Nanobody against a Chitinophaga BACON domain-containing protein

The starting design is a 120-residue nanobody (VHH) that rests on its target mainly through CDR3, with support from CDR1, CDR2 and the framework. The target is a BACON domain-containing protein from an unclassified Chitinophaga, possibly just one domain of it. All structures and binding effects here are computed, not measured.

Target sequence: MCNLKRYSRIAASVGLIFSLATACKKDNMPVKPVPAAFTATMKHNGSFAASGGKDTVVITAGTDGWWVTIPTASTSWCAVTQAYGAGNFQLPVTIGANTTGAARQVIITLNPSYNLPKVAITLNQSN

Starting design: EVQLAESGGGLVEPGGSLRLSCAASGRISSIFVVGWGRQAPGKQRELVATIFNSGRTEYVDSVKGRFTISRDNAKNTVYLQMNSLKPEDTAVYYCNAYYFIGRFVMTESWGQGTQVTVSS

Modelled complex:
Amino acid sequence: MCNLKRYSRIAASVGLIFSLATACKKDNMPVKPVPAAFTATMKHNGSFAASGGKDTVVITAGTDGWWVTIPTASTSWCAVTQAYGAGNFQLPVTIGANTTGAARQVIITLNPSYNLPKVAITLNQSN
Amino acid sequence: EVQLAESGGGLVEPGGSLRLSCAASGRISSIFVVGWGRQAPGKQRELVATIFNSGRTEYVDSVKGRFTISRDNAKNTVYLQMNSLKPEDTAVYYCNAYYFIGRFVMTESWGQGTQVTVSS
Repeated sequence: MCNLKRYSRIAASVGLIFSLATACKKDNMPVKPVPAAFTATMKHNGSFAASGGKDTVVITAGTDGWWVTIPTASTSWCAVTQAYGAGNFQLPVTIGANTTGAARQVIITLNPSYNLPKVAITLNQSN
Repeated sequence: EVQLAESGGGLVEPGGSLRLSCAASGRISSIFVVGWGRQAPGKQRELVATIFNSGRTEYVDSVKGRFTISRDNAKNTVYLQMNSLKPEDTAVYYCNAYYFIGRFVMTESWGQGTQVTVSS
């Protein structure tokens, strides 16, 4: 009296003699690598003439939220339209005119929730 | 500006506990989120735990269930309670804060760090 069919509803396919369906609920199987869930890139290239201008950060987020940080030294000439958000978003960036006489640079950071990698974006402005 | 000062680091045996403190000063009413990072010798700095102004917390997987981040708003201090410490928790621990400097502008500040050594 050997009843090996109690697994057939489980679609266990295979070679499994008995175990309950619980084996396929475990996450011990290898999973394919998941691409980065958070990305941020400039729509144009983050390069600006001395007169300044606008560009856009294209945010692709599979997370609940994100926030943007700008170094204090650059906040008088680099602006965004919101400091935090959630999900996919096109974030406007405005660079003011450069009257300093020298090329300048700012690195802005896109900070995702849930311990995903931060993204640093370099914006360059000629003199 | 927001200034951050860490304390509470030290030497502890495996399985032991430490409580780190991060005292904030300056523009503290503008703080959006405070967190703890750590940097082990020869490794990149990594996030450990975060507490948002809403009270929501986040942890990296390697410390979940062992570390607890909390806040005392009356003292402007954020704590990291570290239990069941392991040798791999040995690192310099840094407090950081993200805070508003304008309605749509945030920036970041870091403390100087406090050493935690877990060794038999």

Residues are numbered sequentially along each chain, not by an antibody scheme. The binder's F32, V33, F52, Y98 and M106 gather around the target's W67, on a strand. Binder Y98 also hydrogen-bonds to target N111 and K118, and binder E108 forms a salt bridge with that lysine. CDR3 residues F100, I101, F104 and V105 spread over the target's T72, T75 and T81 to Y84, while binder M106 makes a backbone-to-backbone hydrogen bond with target I70. The binder's L47, E58 and V60 meet the target loop carrying Y114 and N115.

Each trial makes replacements in the incumbent, the best design so far, and is compared with it.

Trial 1. G102→R + F104→S, both in CDR3: the predicted effect is favorable for binding. G102 has no steady contact, whereas R102 hydrogen-bonds to the backbone of target T75. F104 lies against target T81 and Q82, and S104 trades this for a hydrogen bond to the T81 backbone. Binder M106 loses touch with target Y84. Exposed backbone in this region plausibly suits polar partners, though the gain cannot be divided between the replacements. This design becomes the incumbent.

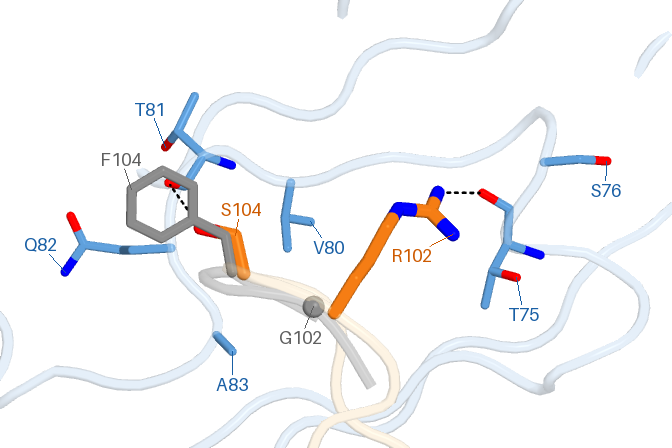
G102→R + F104→S near target T75 and V80 to A83, with the old binder laid onto the new pose, old side chains gray, new ones orange and target residues blue. These views use one predicted model apiece and draw its polar contacts as dashes; the text counts only contacts that most of the models share.

Trial 2. Should Y98→F + I101→L + S104→D be made in CDR3, recognition of the target is predicted to deteriorate sharply. The variant cannot be placed on the target with confidence. Phenylalanine lacks the hydroxyl that Y98 offers target K118, leucine reshapes the side chain resting on target T72 and T75, and aspartate puts a charge where S104 meets the T81 backbone. Any of these could be responsible, and none is kept.

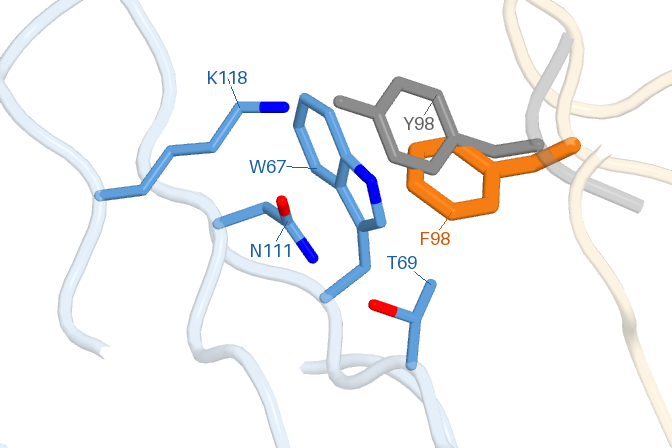
Y98→F near target W67, T69, N111 and K118, with the variant laid onto the earlier design's pose.

Trial 3. A look at R102→S + S104→F suggests that the pair hurts predicted binding. S102 makes no steady contact, and the restored F104 leans on target T81 without hydrogen-bonding to it. Binder Y98 picks up a hydrogen bond to target N111, while binder R56 stops resting against target Y114. Both backbone hydrogen bonds from trial 1 are gone, which supports their joint value without separating them. The incumbent stays.

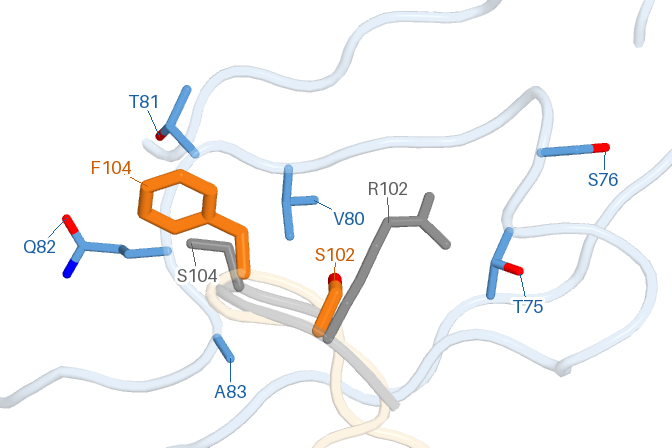
R102→S + S104→F beside target T75, S76 and V80 to A83.

Trial 4. What E58→Q + R102→Y + S104→Y does to predicted binding is weaken it greatly. In the incumbent, E58 of CDR2 lies against target S113 and Y114 and hydrogen-bonds to the Y114 backbone. Glutamine removes its charge, while two bulky rings replace the CDR3 side chains that bond to the target's T75 and T81 backbone. No reliable pose emerges, so the damage cannot be traced to either loop. The variant is dropped.

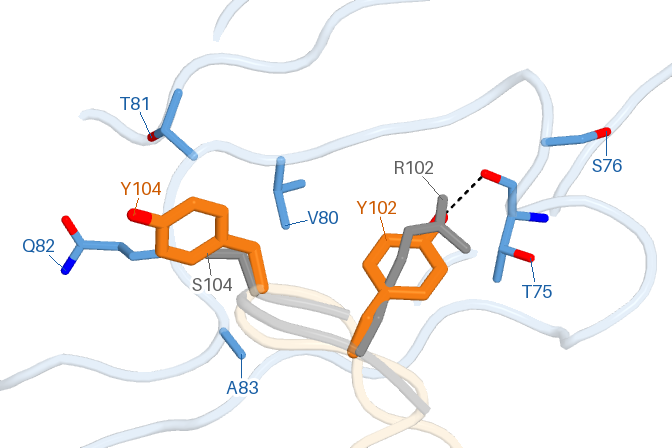
R102→Y + S104→Y beside target T75, S76 and V80 to A83.

Trial 5. F32→I, in CDR1: the computed effect is strongly unfavorable for binding. F32 touches both W67 and Y84 of the target, and with isoleucine there is no dependable pose. Isoleucine is still hydrophobic, but it is shorter and branches next to the backbone. The likely need is a flat ring that reaches both target aromatics. F32 stays.

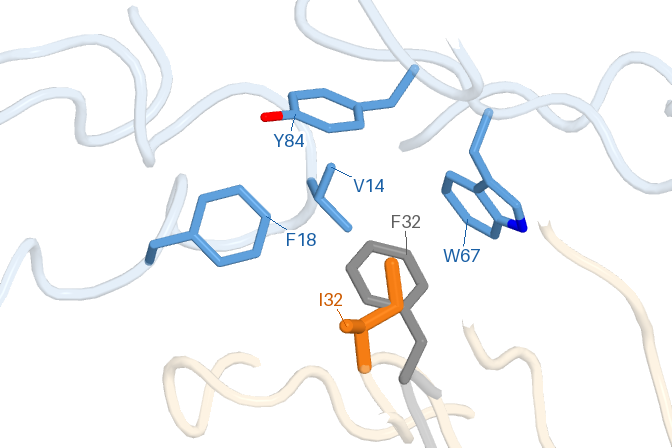
F32→I with target V14, F18, W67 and Y84.

Trial 6. Should F32→L be made instead, recognition is expected to deteriorate, though less severely. A pose survives, but L32 leaves target W67 and Y84 and only grazes target V14. Binder M106 also loses contact with target T69. Two aliphatic side chains have now fallen short here, which suggests that hydrophobicity alone cannot stand in for the ring. The incumbent is unchanged.

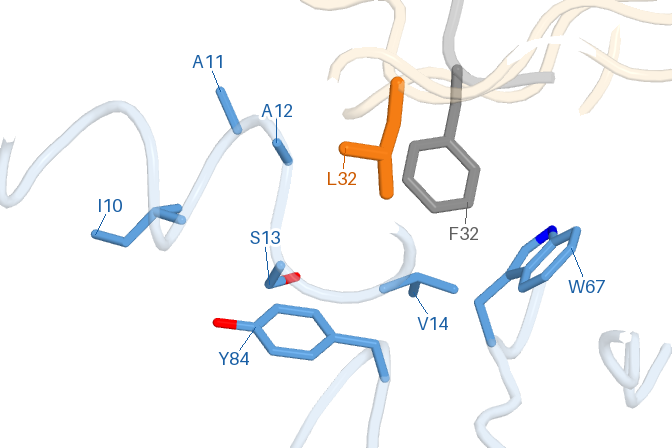
F32→L with target I10 to V14, W67 and Y84.

Trial 7. On a first reading, R56→Q + Y98→I + F100→H seems to hurt predicted binding badly. R56 in CDR2 lies along target Y114 and hydrogen-bonds to it, Y98 covers target W67, T69 and N111, and F100 rests on target A83 and Y84. The replacements remove a positive charge, exchange one ring for a branched chain and make another smaller and more polar. The model finds no convincing pose, and the three effects cannot be untangled. None is carried forward.

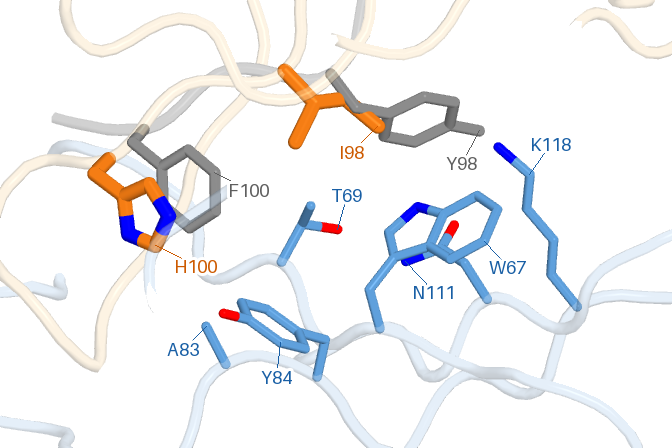
Y98→I + F100→H among target W67, T69, A83, Y84, N111 and K118.

Trial 8. What Y98→S does to predicted binding is strengthen it greatly. Serine gives up the tyrosine's contacts with target T69 and N111 and its hydrogen bond to K118, but it stays against target W67 and now hydrogen-bonds to it. Elsewhere, binder L47 reaches target K118, the backbone of binder E58 bonds to target N115, and binder M106 regains target Y84. The contacts of binder F100 with target A83 and of M106 with target T69 are lost. A reasonable inference is that a small polar side chain satisfies the tryptophan and lets the surrounding surfaces settle together, so a residue with many contacts need not be the best fit. This is the new incumbent.

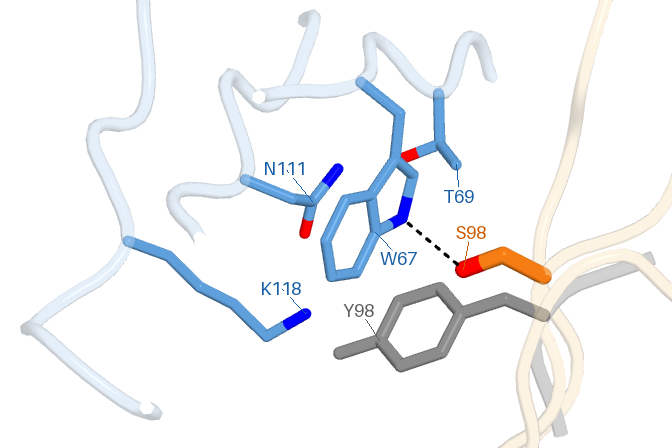
Y98→S with target W67, T69, N111 and K118.

Trial 9. F52→M + F100→L + S104→F: the modelled effect is very unfavorable for binding. In CDR2, F52 sits on target W67, whereas M52 turns to target S113. F100 sits on target Y84, whereas L100 only brushes A83. S104, by now just skimming target V80 to A83, gives way to a ring against T81 and Q82. Binder M106 regains target T69, but the binder's L47, R56 and E58 each lose an interaction with the target's S113 to N115 loop. Losing two aromatic pairings is a plausible cause, although no replacement is isolated. The incumbent stands.

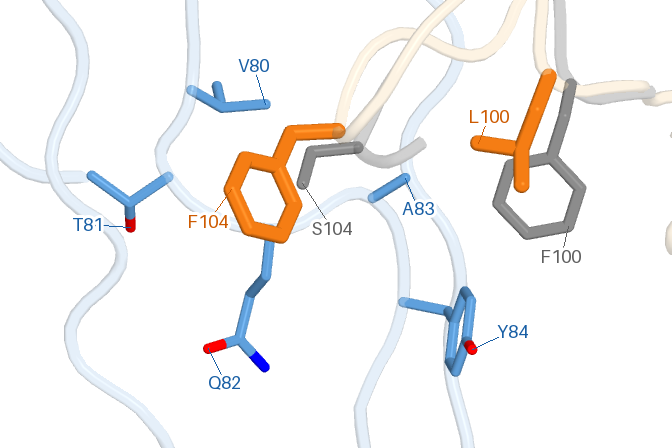
F100→L + S104→F along target V80 to Y84.

Trial 10. Should F52→Y be made, recognition is predicted to continue essentially unaltered. Tyrosine keeps the ring against target W67. Binder T50 gains a hydrogen bond to target N115, and binder F32 loses contact with target Y84, changes that may offset each other. The added hydroxyl appears tolerated, but the incumbent keeps F52.

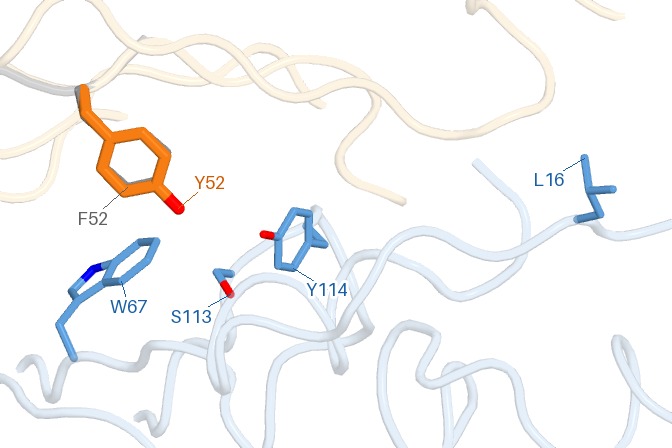
F52→Y with target L16, W67, S113 and Y114.

Trial 11. A check of F52→Y + R56→S + R103→K finds it roughly neutral for predicted binding. Y52 again rests on target W67, with the same gain at binder T50 and loss at binder F32. S56 gives up the arginine's hydrogen bond to target Y114, and CDR3 position 103 has no steady contact as either arginine or lysine. Since the outcome matches trial 10, the R56 bond looks dispensable in this setting. Nothing is adopted.

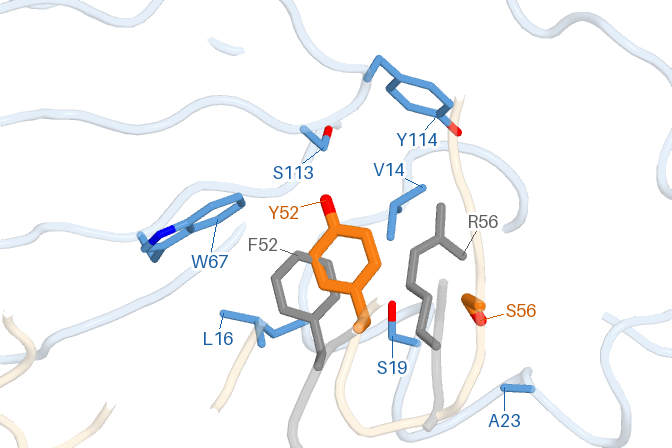
F52→Y + R56→S with target V14, L16, W67, S113 and Y114.

Trial 12. What S54→K does to predicted binding is leave it about as is. Neither side chain at this CDR2 position holds a steady contact with the target, so the added length and charge probably face solvent. S54 stays.

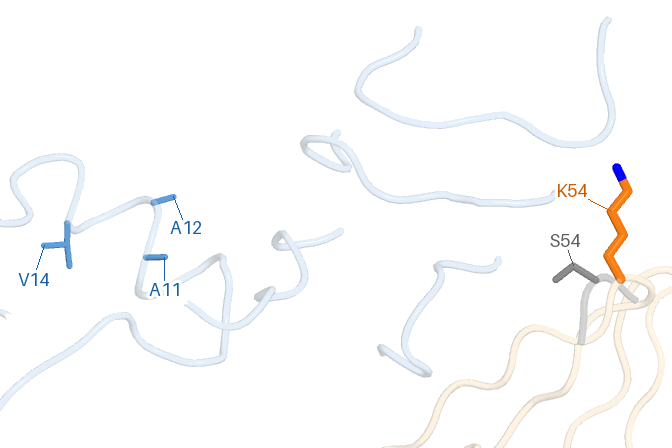
S54→K near target A11, A12 and V14.

Trial 13. I28→T + F52→Y + V105→T: the predicted effect is favorable for binding. Position 28, in CDR1, has no steady contact before or after. Y52 stays on target W67, and binder T50 again bonds to target N115, this time with no loss at binder F32. T105 rests on the target's helical T75 as valine does, offering a similar shape with a hydroxyl. F52→Y alone is neutral, so the gain presumably involves one or both threonines, perhaps together with the tyrosine. The contacts do not settle which. All three enter the incumbent.

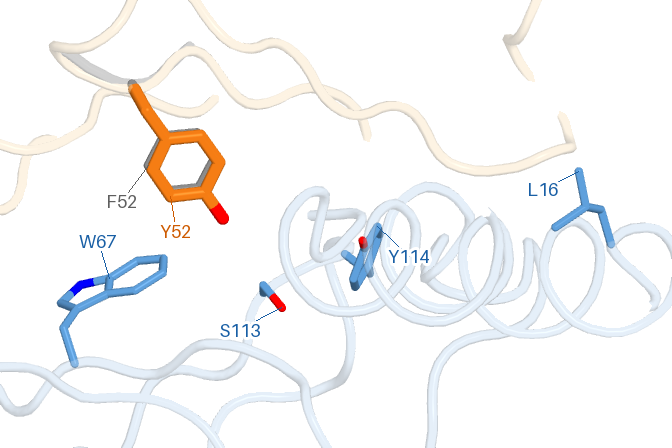
F52→Y with target L16, W67, S113 and Y114.

Trial 14. Should Y52→R + I101→T be made, recognition is expected to deteriorate steeply. Arginine puts a flexible, charged chain where a ring meets target W67, and threonine shrinks the hydrophobic surface that I101 presents to target T75. No trustworthy pose results. Either loss could account for this, and both replacements are discarded.

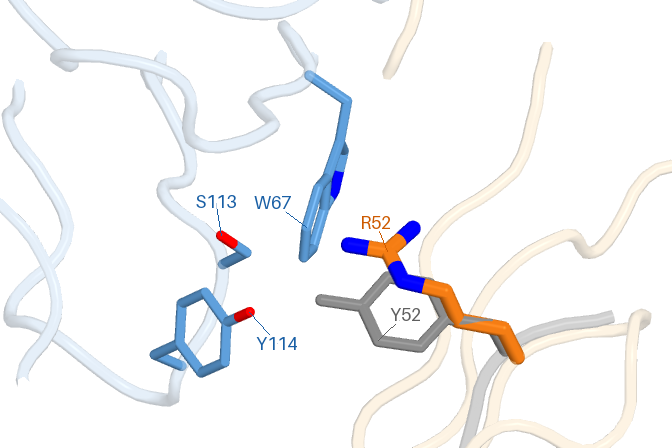
Y52→R near target W67, S113 and Y114, with the variant laid onto the earlier design's pose.

Trial 15. At a glance, S98→F + S104→Y + T105→V seems to do heavy harm to predicted binding. F98 covers target W67, T69 and N111 as the original tyrosine does, but cannot make serine's hydrogen bond to W67. Y104 lies on target T81 and Q82, which S104 only skims, and V105 stays on target T75. Binder F100 and M106 recover target A83 and T69 respectively. Lost are the bond from binder E58 to target N115, the contact of M106 with target Y84 and a bond from binder T107 to the target's T72 backbone. Much of this reverses trial 8, pointing to bulk at position 98, though the other replacements may contribute. The incumbent holds.

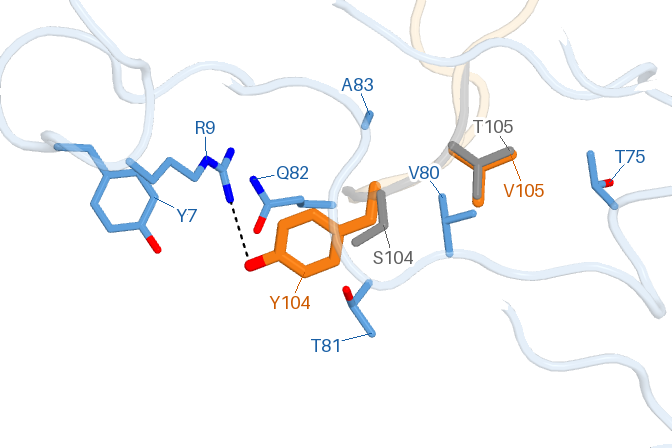
S104→Y + T105→V near target T75 and V80 to A83, with the old binder laid onto the new pose.

Trial 16. What V33→I does to predicted binding is weaken it. Both side chains at this CDR1 position touch target W67, but with isoleucine, binder S98 no longer sits snugly against that tryptophan. A regained hydrogen bond from binder S104 to the target's T81 backbone does not compensate. The extra carbon probably crowds a closely fitted spot, and V33 stays.

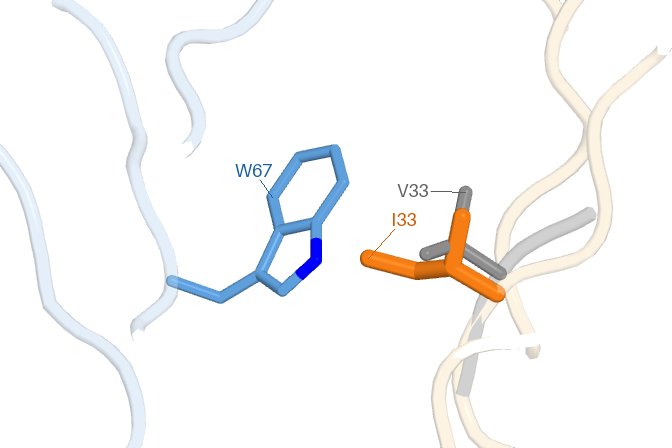
V33→I against target W67.

The best design overall is the one from trial 13, carrying I28→T + F52→Y + Y98→S + G102→R + F104→S + V105→T. It is predicted to bind far better than the start, and its interface is modelled with confidence.

Final design: EVQLAESGGGLVEPGGSLRLSCAASGRTSSIFVVGWGRQAPGKQRELVATIYNSGRTEYVDSVKGRFTISRDNAKNTVYLQMNSLKPEDTAVYYCNASYFIRRSTMTESWGQGTQVTVSS

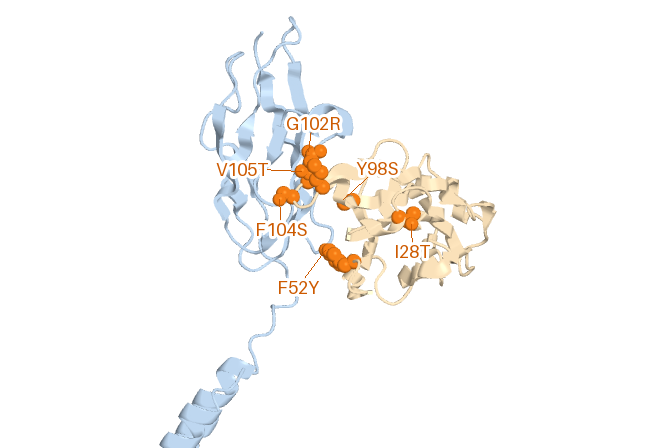
The whole final complex, with the target pale blue, the binder pale orange and the side chains that differ from the start as orange spheres.

The predictions favor a binder built closely around the target's W67: phenylalanine at position 32, valine at 33, phenylalanine or tyrosine at 52, and a small hydrogen-bonding serine at 98, the clearest single gain. M106, never varied, completes this cluster. Along CDR3 they favor F100 on target Y84, I101 and T105 on target T75, R102 bonded to the T75 backbone and a small serine at 104, although these positions were only changed in combinations.

Polar contacts surround that core in the final model. Binder M106 and T107 hydrogen-bond to target I70 and T72, binder E108 pairs with target K118, and binder T50 and E58 hold the loop at target Y114 and N115, with framework L47 and V60 alongside. Binder positions 54, 56 and 103 appear tolerant of the replacements tried.

The predictions disfavor aliphatic side chains at 32, extra bulk at 33 and a large ring at 98. With less certainty, they also disfavor giving up the ring at 52 or 100, or placing one at 104.